# Mutating a minibinder against a cytoplasmic protein from Burkholderiales

Target, a Burkholderiales cytoplasmic protein or possibly one domain of it: MKPNFRILLSAFSPAPTVLRATLFKEIGWDDLVDNQAYWDTCAIRMSLALIKSGMTIPGRMEIKSGVHWGKFIEPGQSKLSSILARPGYLGRPERFKKSEAEEGIGQRSGIVSFFDIDPPSDTQHGHIDLVRPENNFRRCSSACYWGSSKVWFWPL

Starting minibinder: EAMTADELLRLWNAAHDKYDGGYSSSSSSSSGSSSSDSDDALDRIADLSDEEWEILMEAERKQ

Computed backbone of the complex, before any changes:
């Protein structure tokens, strides 16, 4: 079942406004706050927003606290993207190569996943986010990486 | 020609190893697959049929 974008956007905890510690406390992962394996939180935030919007995610990590305890989060950006590509989830994404995504997405809203982001970091090679139009540009809730070599998009 | 369970698992691992390296014990392979291998694998994953998805998920569950 496809989530409603407006609901998903209101449920999303963007990195600039919701700190890691606050996010991890909500889901009962206080013991992981200083664990570098979970430093990149983009897929965690997306999984949680999707759960709040009514989707079940076959993820690897259990929510340990709050109203969604016992549900699962997929902390890996590429694995979450692949899960969402399944027919019972969001289905096949529109797929763009380097420099093609902004024109291809146009003024649509949805979920965007960036692969091979530029610049990468030791803890982040991809990023998944919500995207929506802002005037003649596109706004991501946490960050956009339009220089990425591969971009997947699901219109919502 | 449907892929076998072993081929699908190899595809799955190739697609995700570069991006998910921090979530399991990092026994050494921080640079698992090259960029072109993961790109090819991601494209194939995105195009899997319902049948291939079922085979893959069954194989992953048995691991």

All structures and binding effects described here were computed, and none were measured.

## G21P

Gly21, in a loop of the binder, had no steady contact with the target. Replacing it with proline raised the predicted affinity. Pro21 lay against the target's Tyr38, Pro75 and Gly76, and the backbone of binder Ala15 gained a hydrogen bond to target Ser78. The ring probably supplied a compact nonpolar surface while stiffening the loop. This variant became the parent, the design on which further mutations were made.

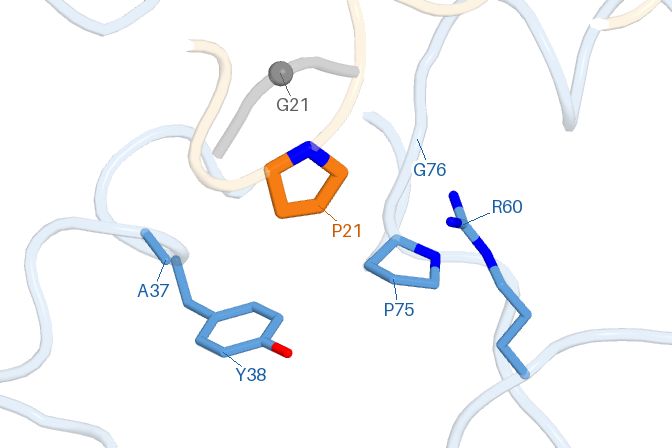
G21P near target Tyr38, Pro75 and Gly76, with the old binder laid onto the new pose; the old residue is gray, the new one orange and the target's residues blue. Dashes in these pictures mark polar contacts in a single prediction; the text follows the consensus of the predictions, so the two can differ.

## W53F

Trp53, in the binder's third helix, rested against the target's Arg86 and Pro87. With phenylalanine there, the modelled interaction got weaker. The smaller ring touched Arg86 and Ile83 instead. Although the binder gained backbone hydrogen bonds to Arg86, it lost those involving its own Ala15 and the target's Asp116 backbone, so the losses may have outweighed the gains in this setting. The parent was kept.

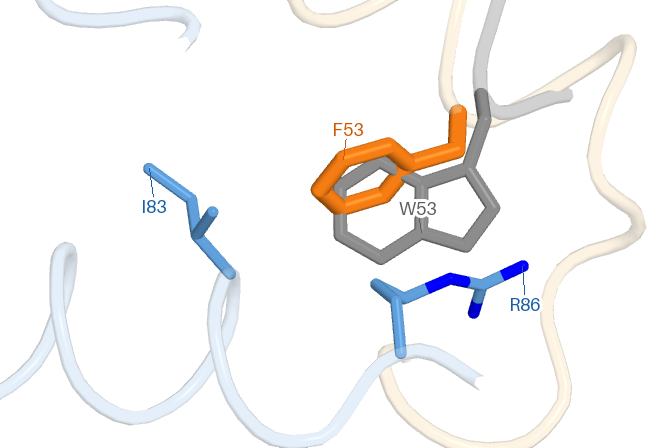
W53F beside target Ile83 and Arg86, with the old binder laid onto the new pose.

## P21W

The parent's Pro21, which touched target Tyr38, Pro75 and Gly76, was changed to tryptophan. The calculation strongly disfavored this variant. Trp21 made different contacts, lying against target Thr123 and hydrogen bonding to the backbone of Asp122. These apparently could not replace the fit and rigidity of proline, which was retained.

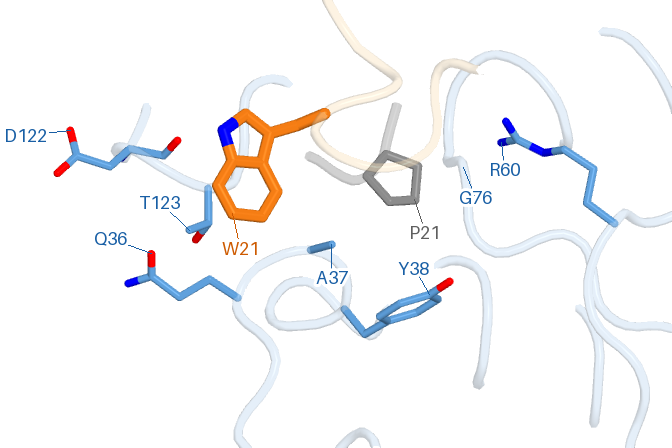
P21W amid target Tyr38, Gly76, Asp122 and Thr123.

## L42W

Leu42, in the binder's second helix, nestled against the target's Phe115, Trp152 and Lys150. Tryptophan in its place was far inferior by the score, and the mutation was dropped. The binder could no longer be placed reliably on the target. This largely nonpolar site probably lacked room for a rigid double ring.

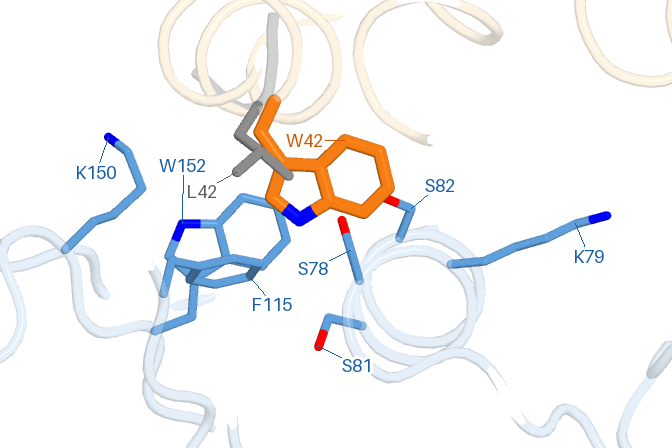
L42W near target Phe115, Lys150 and Trp152, with the variant laid onto the parent's pose.

## H16F

From the binder's first helix, His16 hydrogen bonded to target Ser78, Ser82 and the backbone of Lys79, while lying against Ser78 and Lys79. Predicted affinity fell sharply when it became phenylalanine, and the binding geometry was uncertain. Phenylalanine keeps a flat ring but lacks the nitrogens that likely suited this polar patch. His16 stayed.

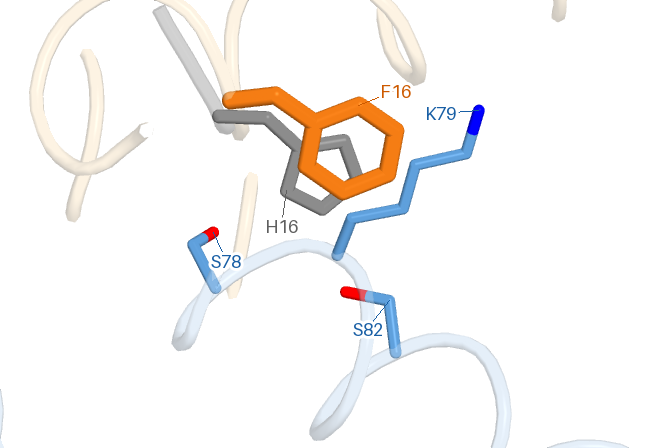
H16F beside target Ser78, Lys79 and Ser82.

## Y19W

The binder's Tyr19, also in the first helix, touched target Ser78, Phe115, His125 and Gly126 and hydrogen bonded to the backbone of Asp116. Its mutation to tryptophan was computed to be highly unfavorable and was discarded. No dependable model of the complex emerged. Tryptophan is wider and lacks the hydroxyl, and either difference could have spoiled a close fit.

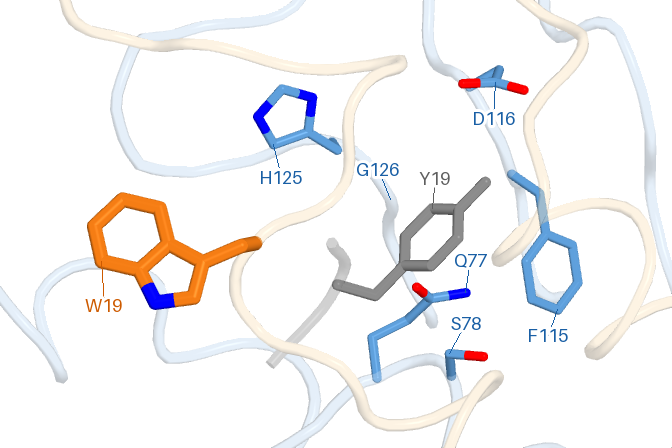
Y19W among target Ser78, Phe115, Asp116 and His125, with the variant laid onto the parent's pose.

## K18H

Next door, binder Lys18 formed a salt bridge with target Asp116. Histidine at this position gave a lower predicted affinity. It leaned on target His125, but the salt bridge was gone, as was the contact between binder Pro21 and target Tyr38. A short, mostly neutral side chain was presumably a poorer partner for the aspartate, and the parent kept its lysine.

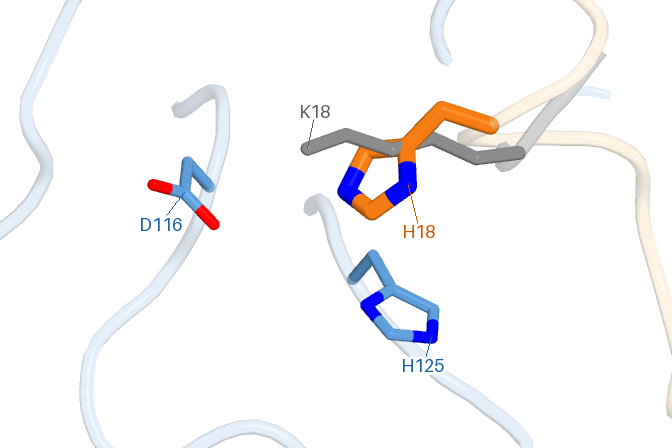
K18H beside target Asp116 and His125.

## L42Y

Binder Leu42, in contact with target Phe115, Lys150 and Trp152, was next replaced by tyrosine. The modelled interaction became much weaker, so leucine remained. As with tryptophan, the complex had no trustworthy arrangement, which strengthened the inference that this site was too tight for large aromatic rings.

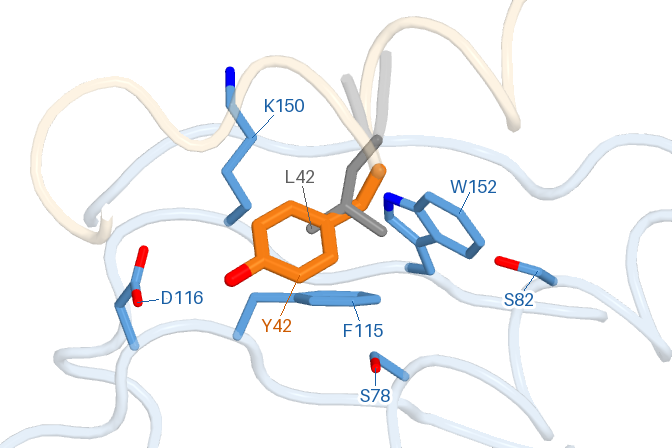
L42Y near target Phe115, Lys150 and Trp152.

## D43Y

Asp43, in the binder's second helix, made salt bridges with target Arg95 and Lys150 and a backbone hydrogen bond to Arg95. Tyrosine here was heavily disfavored by the calculation and was not adopted. The binder's position became uncertain. The likely causes were the loss of a negative charge facing two positive ones, the added bulk, or both.

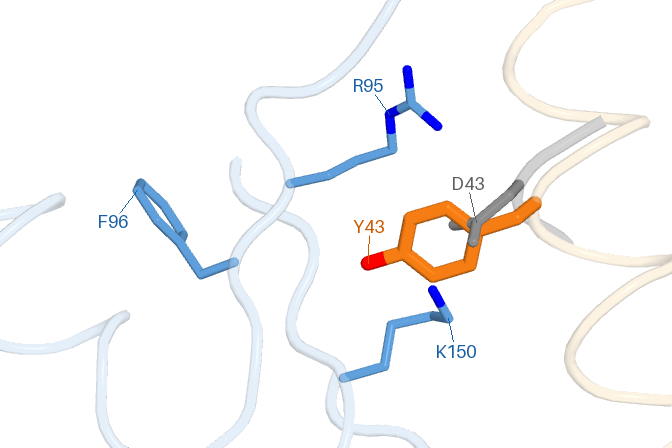
D43Y near target Arg95 and Lys150, with the variant laid onto the parent's pose.

## D20E, A46I and W53F

This variant combined three mutations. The binder's Asp20, in the loop, paired with target Arg60 but sat near the like charge of Glu74. Its Ala46, in the second helix, touched target Arg95 and Trp152, and its Trp53 touched Arg86 and Pro87. The combination was superior by the score and became the parent.

Glu20 reached target Lys79 as well as Arg60, though it remained near Glu74. Ile46 added contact with target Arg92, and Phe53 again met Ile83 and Arg86. Target Arg86 also gained hydrogen bonds from the backbones of binder Leu48 and Ser49 and a salt bridge with Asp50, while a few hydrogen bonds were lost elsewhere. Longer reach and fuller packing may have helped, but no single mutation could be credited. W53F had been unfavorable alone, so its partners either offset its cost or changed its effect.

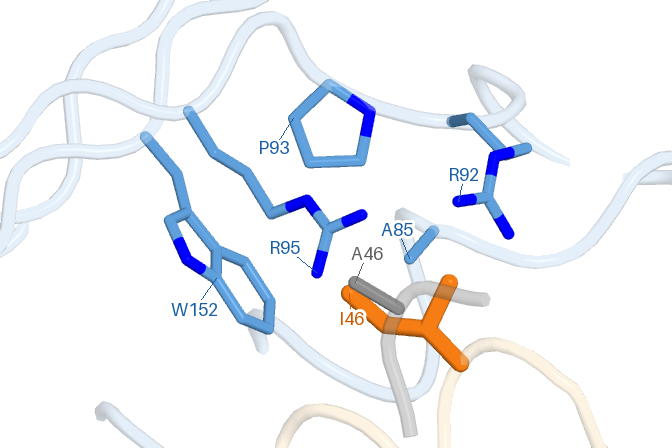
A46I beside target Arg92, Arg95 and Trp152.

## M57F

Met57, in the binder's third helix, had no consistent target contact in this parent. Phenylalanine there was computed to be unfavorable, even though its ring reached the target's Pro58 and Ile83. The contacts did not explain the result, and methionine was kept.

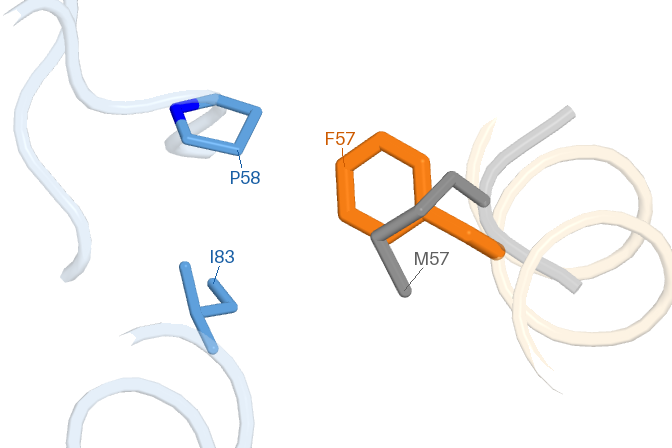
M57F beside target Pro58 and Ile83.

## L42M

Binder Leu42, now resting on target Phe115 and Trp152, was changed to methionine. The modelled interaction got stronger, and the mutation was carried forward. Met42 touched the same two rings. Elsewhere, binder His16 regained a hydrogen bond to target Ser82 that the triple mutation had removed, and binder Tyr19 bonded to the side chain of target Asp116 instead of its backbone. A slender, flexible side chain probably adapted to this site in a way that tryptophan and tyrosine could not.

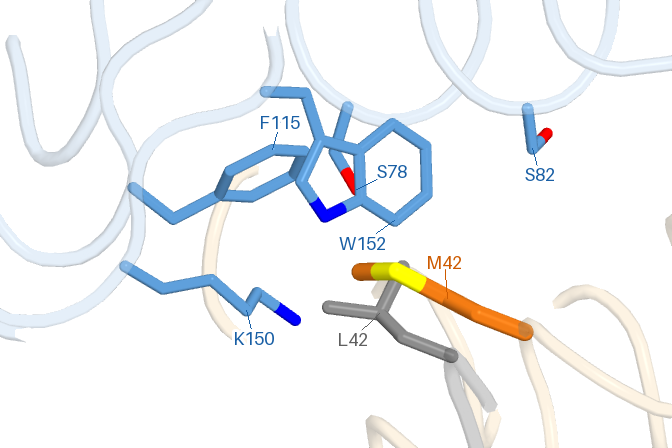
L42M beside target Phe115 and Trp152.

## I45V

Ile45, in the binder's second helix, hydrogen bonded through its backbone to target Arg86. Shortening it to valine made the predicted affinity much lower and left the binding mode unresolved. Valine has the same backbone, so that bond offered no direct explanation. The missing carbon may have mattered for packing within the binder. Ile45 was retained.

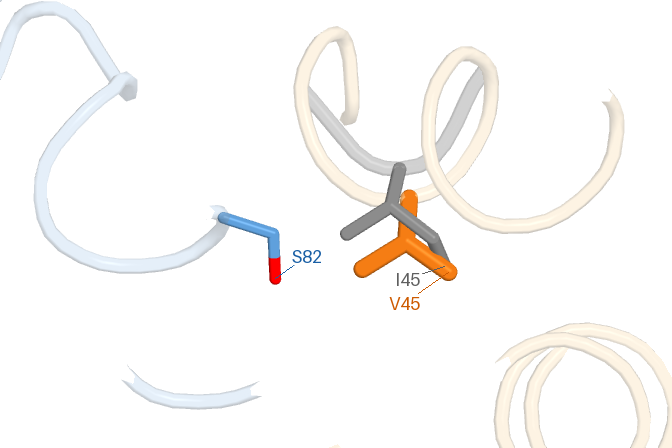
I45V near target Ser82, with the variant laid onto the parent's pose.

## Y23S

The binder's loop residue Tyr23 made no lasting contact with the target. Serine there left the predicted affinity essentially unchanged. It made no steady contact either, suggesting that this side chain contributed little to the interface. The parent stood.

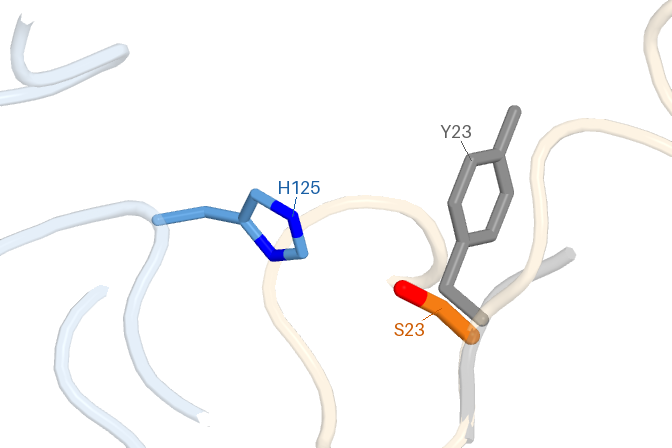
Y23S in the vicinity of target His125.

## S24P, I45V and E60L

Of the three binder residues changed here, Ser24 in the loop had no steady target contact, and Ile45 had its backbone bond to target Arg86. Glu60, in the third helix, formed salt bridges with target Arg60 and Lys79, close to Glu74. The calculation disfavored the set by a wide margin, and it was dropped.

The binder adopted a different pose, with Pro24 against target Tyr38 and Pro75, Leu60 against Pro87, and Val45 without a steady partner. Losing the salt bridges may have hurt, but I45V had been highly unfavorable alone, so the effects of the other two mutations remained unknown.

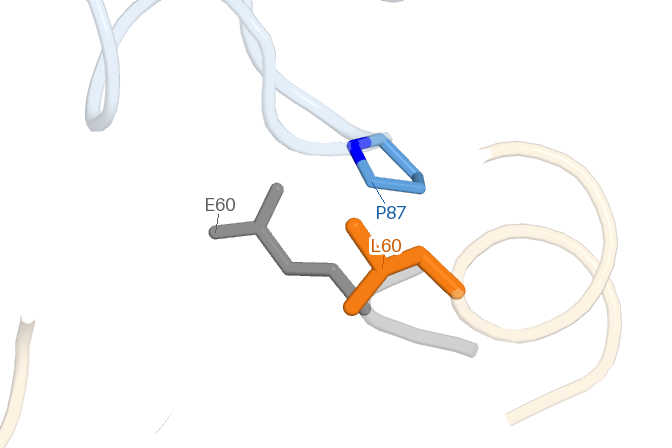
E60L beside target Pro87, with the old binder laid onto the new pose.

## K18R, E20K and M57I

In the parent, Lys18 paired with target Asp116 and made a backbone hydrogen bond to His125. Binder Glu20 paired with target Arg60 and touched Lys79, and binder Met57 now touched target Pro58. With all three mutated, the variant was about level with the parent by the score and did not replace it.

Arg18 preserved the salt bridge to Asp116, and Ile57 still touched Pro58. Lys20 gave up the bridge to Arg60 and sat near the like charge of target Lys79, while binder Gly22 gained a backbone hydrogen bond to target Asp122. Gains and losses may have cancelled, so none of the mutations was shown to be neutral alone.

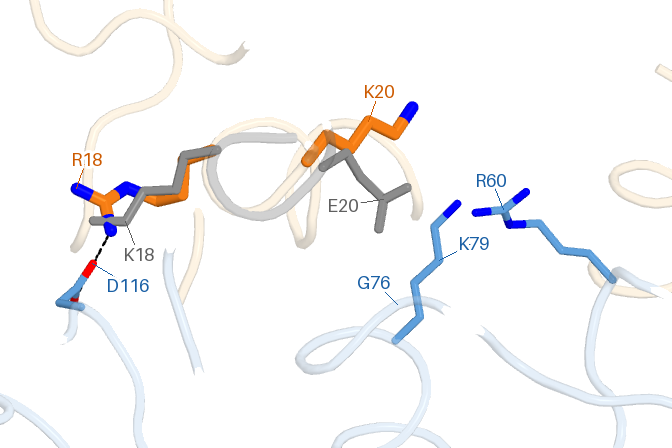
E20K and K18R near target Arg60, Lys79 and Asp116.

## D47A

Asp47, in the binder's second helix, formed a salt bridge with target Arg92. Its replacement by alanine was computed to make little difference. Ala47 only grazed target Arg86. The lost bridge was probably worth little, as is common where water competes for surface charges. The parent was left unchanged.

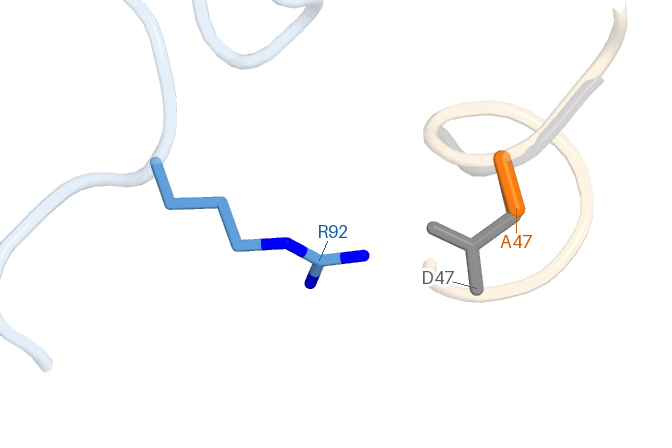
D47A near target Arg92.

## H16Y, M42N and I46Y

Binder His16 hydrogen bonded to target Ser78 and Ser82, and Met42 lay against target Phe115 and Trp152. Binder Ile46 touched target Ala85 and Trp152 and made a backbone bond to Arg86. Mutating the three together greatly weakened the modelled interaction, and the variant was rejected. No credible bound structure was obtained. A polar asparagine facing aromatic rings, or crowding by either tyrosine, could have been responsible, but their effects could not be separated.

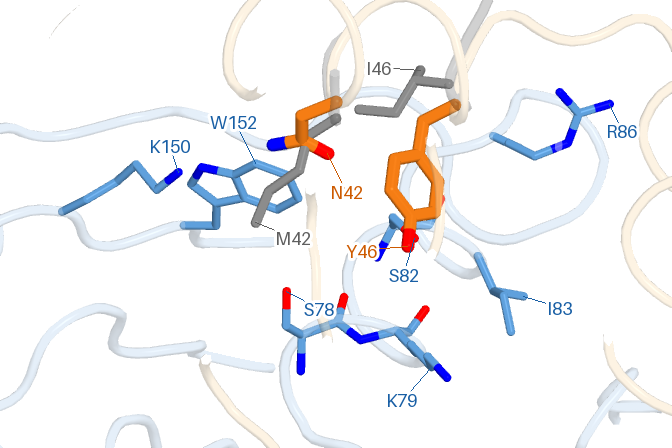
I46Y and M42N near target Ser82, Arg86 and Trp152, with the variant laid onto the parent's pose.

## The resulting design

The best design carried D20E, G21P, L42M, A46I and W53F. It was far superior to the starting binder by the score, and its interface was predicted with confidence.

Its sequence: EAMTADELLRLWNAAHDKYEPGYSSSSSSSSGSSSSDSDDAMDRIIDLSDEEFEILMEAERKQ

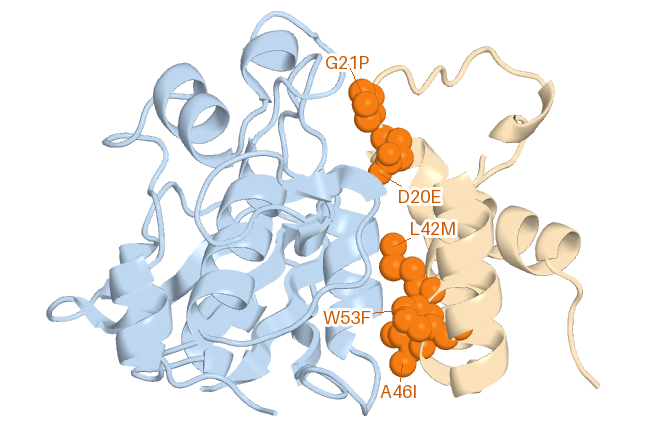
The whole complex, with the target pale blue, the binder pale orange and the side chains that differ from the start as orange spheres.

## What the predictions favored for this target

In the binder's first helix, the predictions favored hydrogen-bonding histidine at position 16, facing target Ser78 and Ser82, and tyrosine at 19, beside target Phe115, Asp116 and His125. They also favored a positive side chain at 18 to meet Asp116, and a compact, rigid proline at 21 in the following loop.

In the second helix, they favored flexible, nonpolar methionine at 42 against target Phe115 and Trp152, aspartate at 43 facing target Arg95, and isoleucine at 45. Glu20, Ile46 and Phe53 were supported only as a set, which came with added bonds to target Arg86. Binder Trp12 and Glu60 also lay in the modelled interface, but neither was tested alone. Tyr23 and the charge of Asp47 appeared dispensable.

The clearest thing to avoid was a new aromatic ring at a position that already fitted. Such mutations at 16, 19, 21, 42 and 43 all sharply lowered predicted affinity, as did trimming Ile45 to valine. At 57, even a ring that added contacts was disfavored.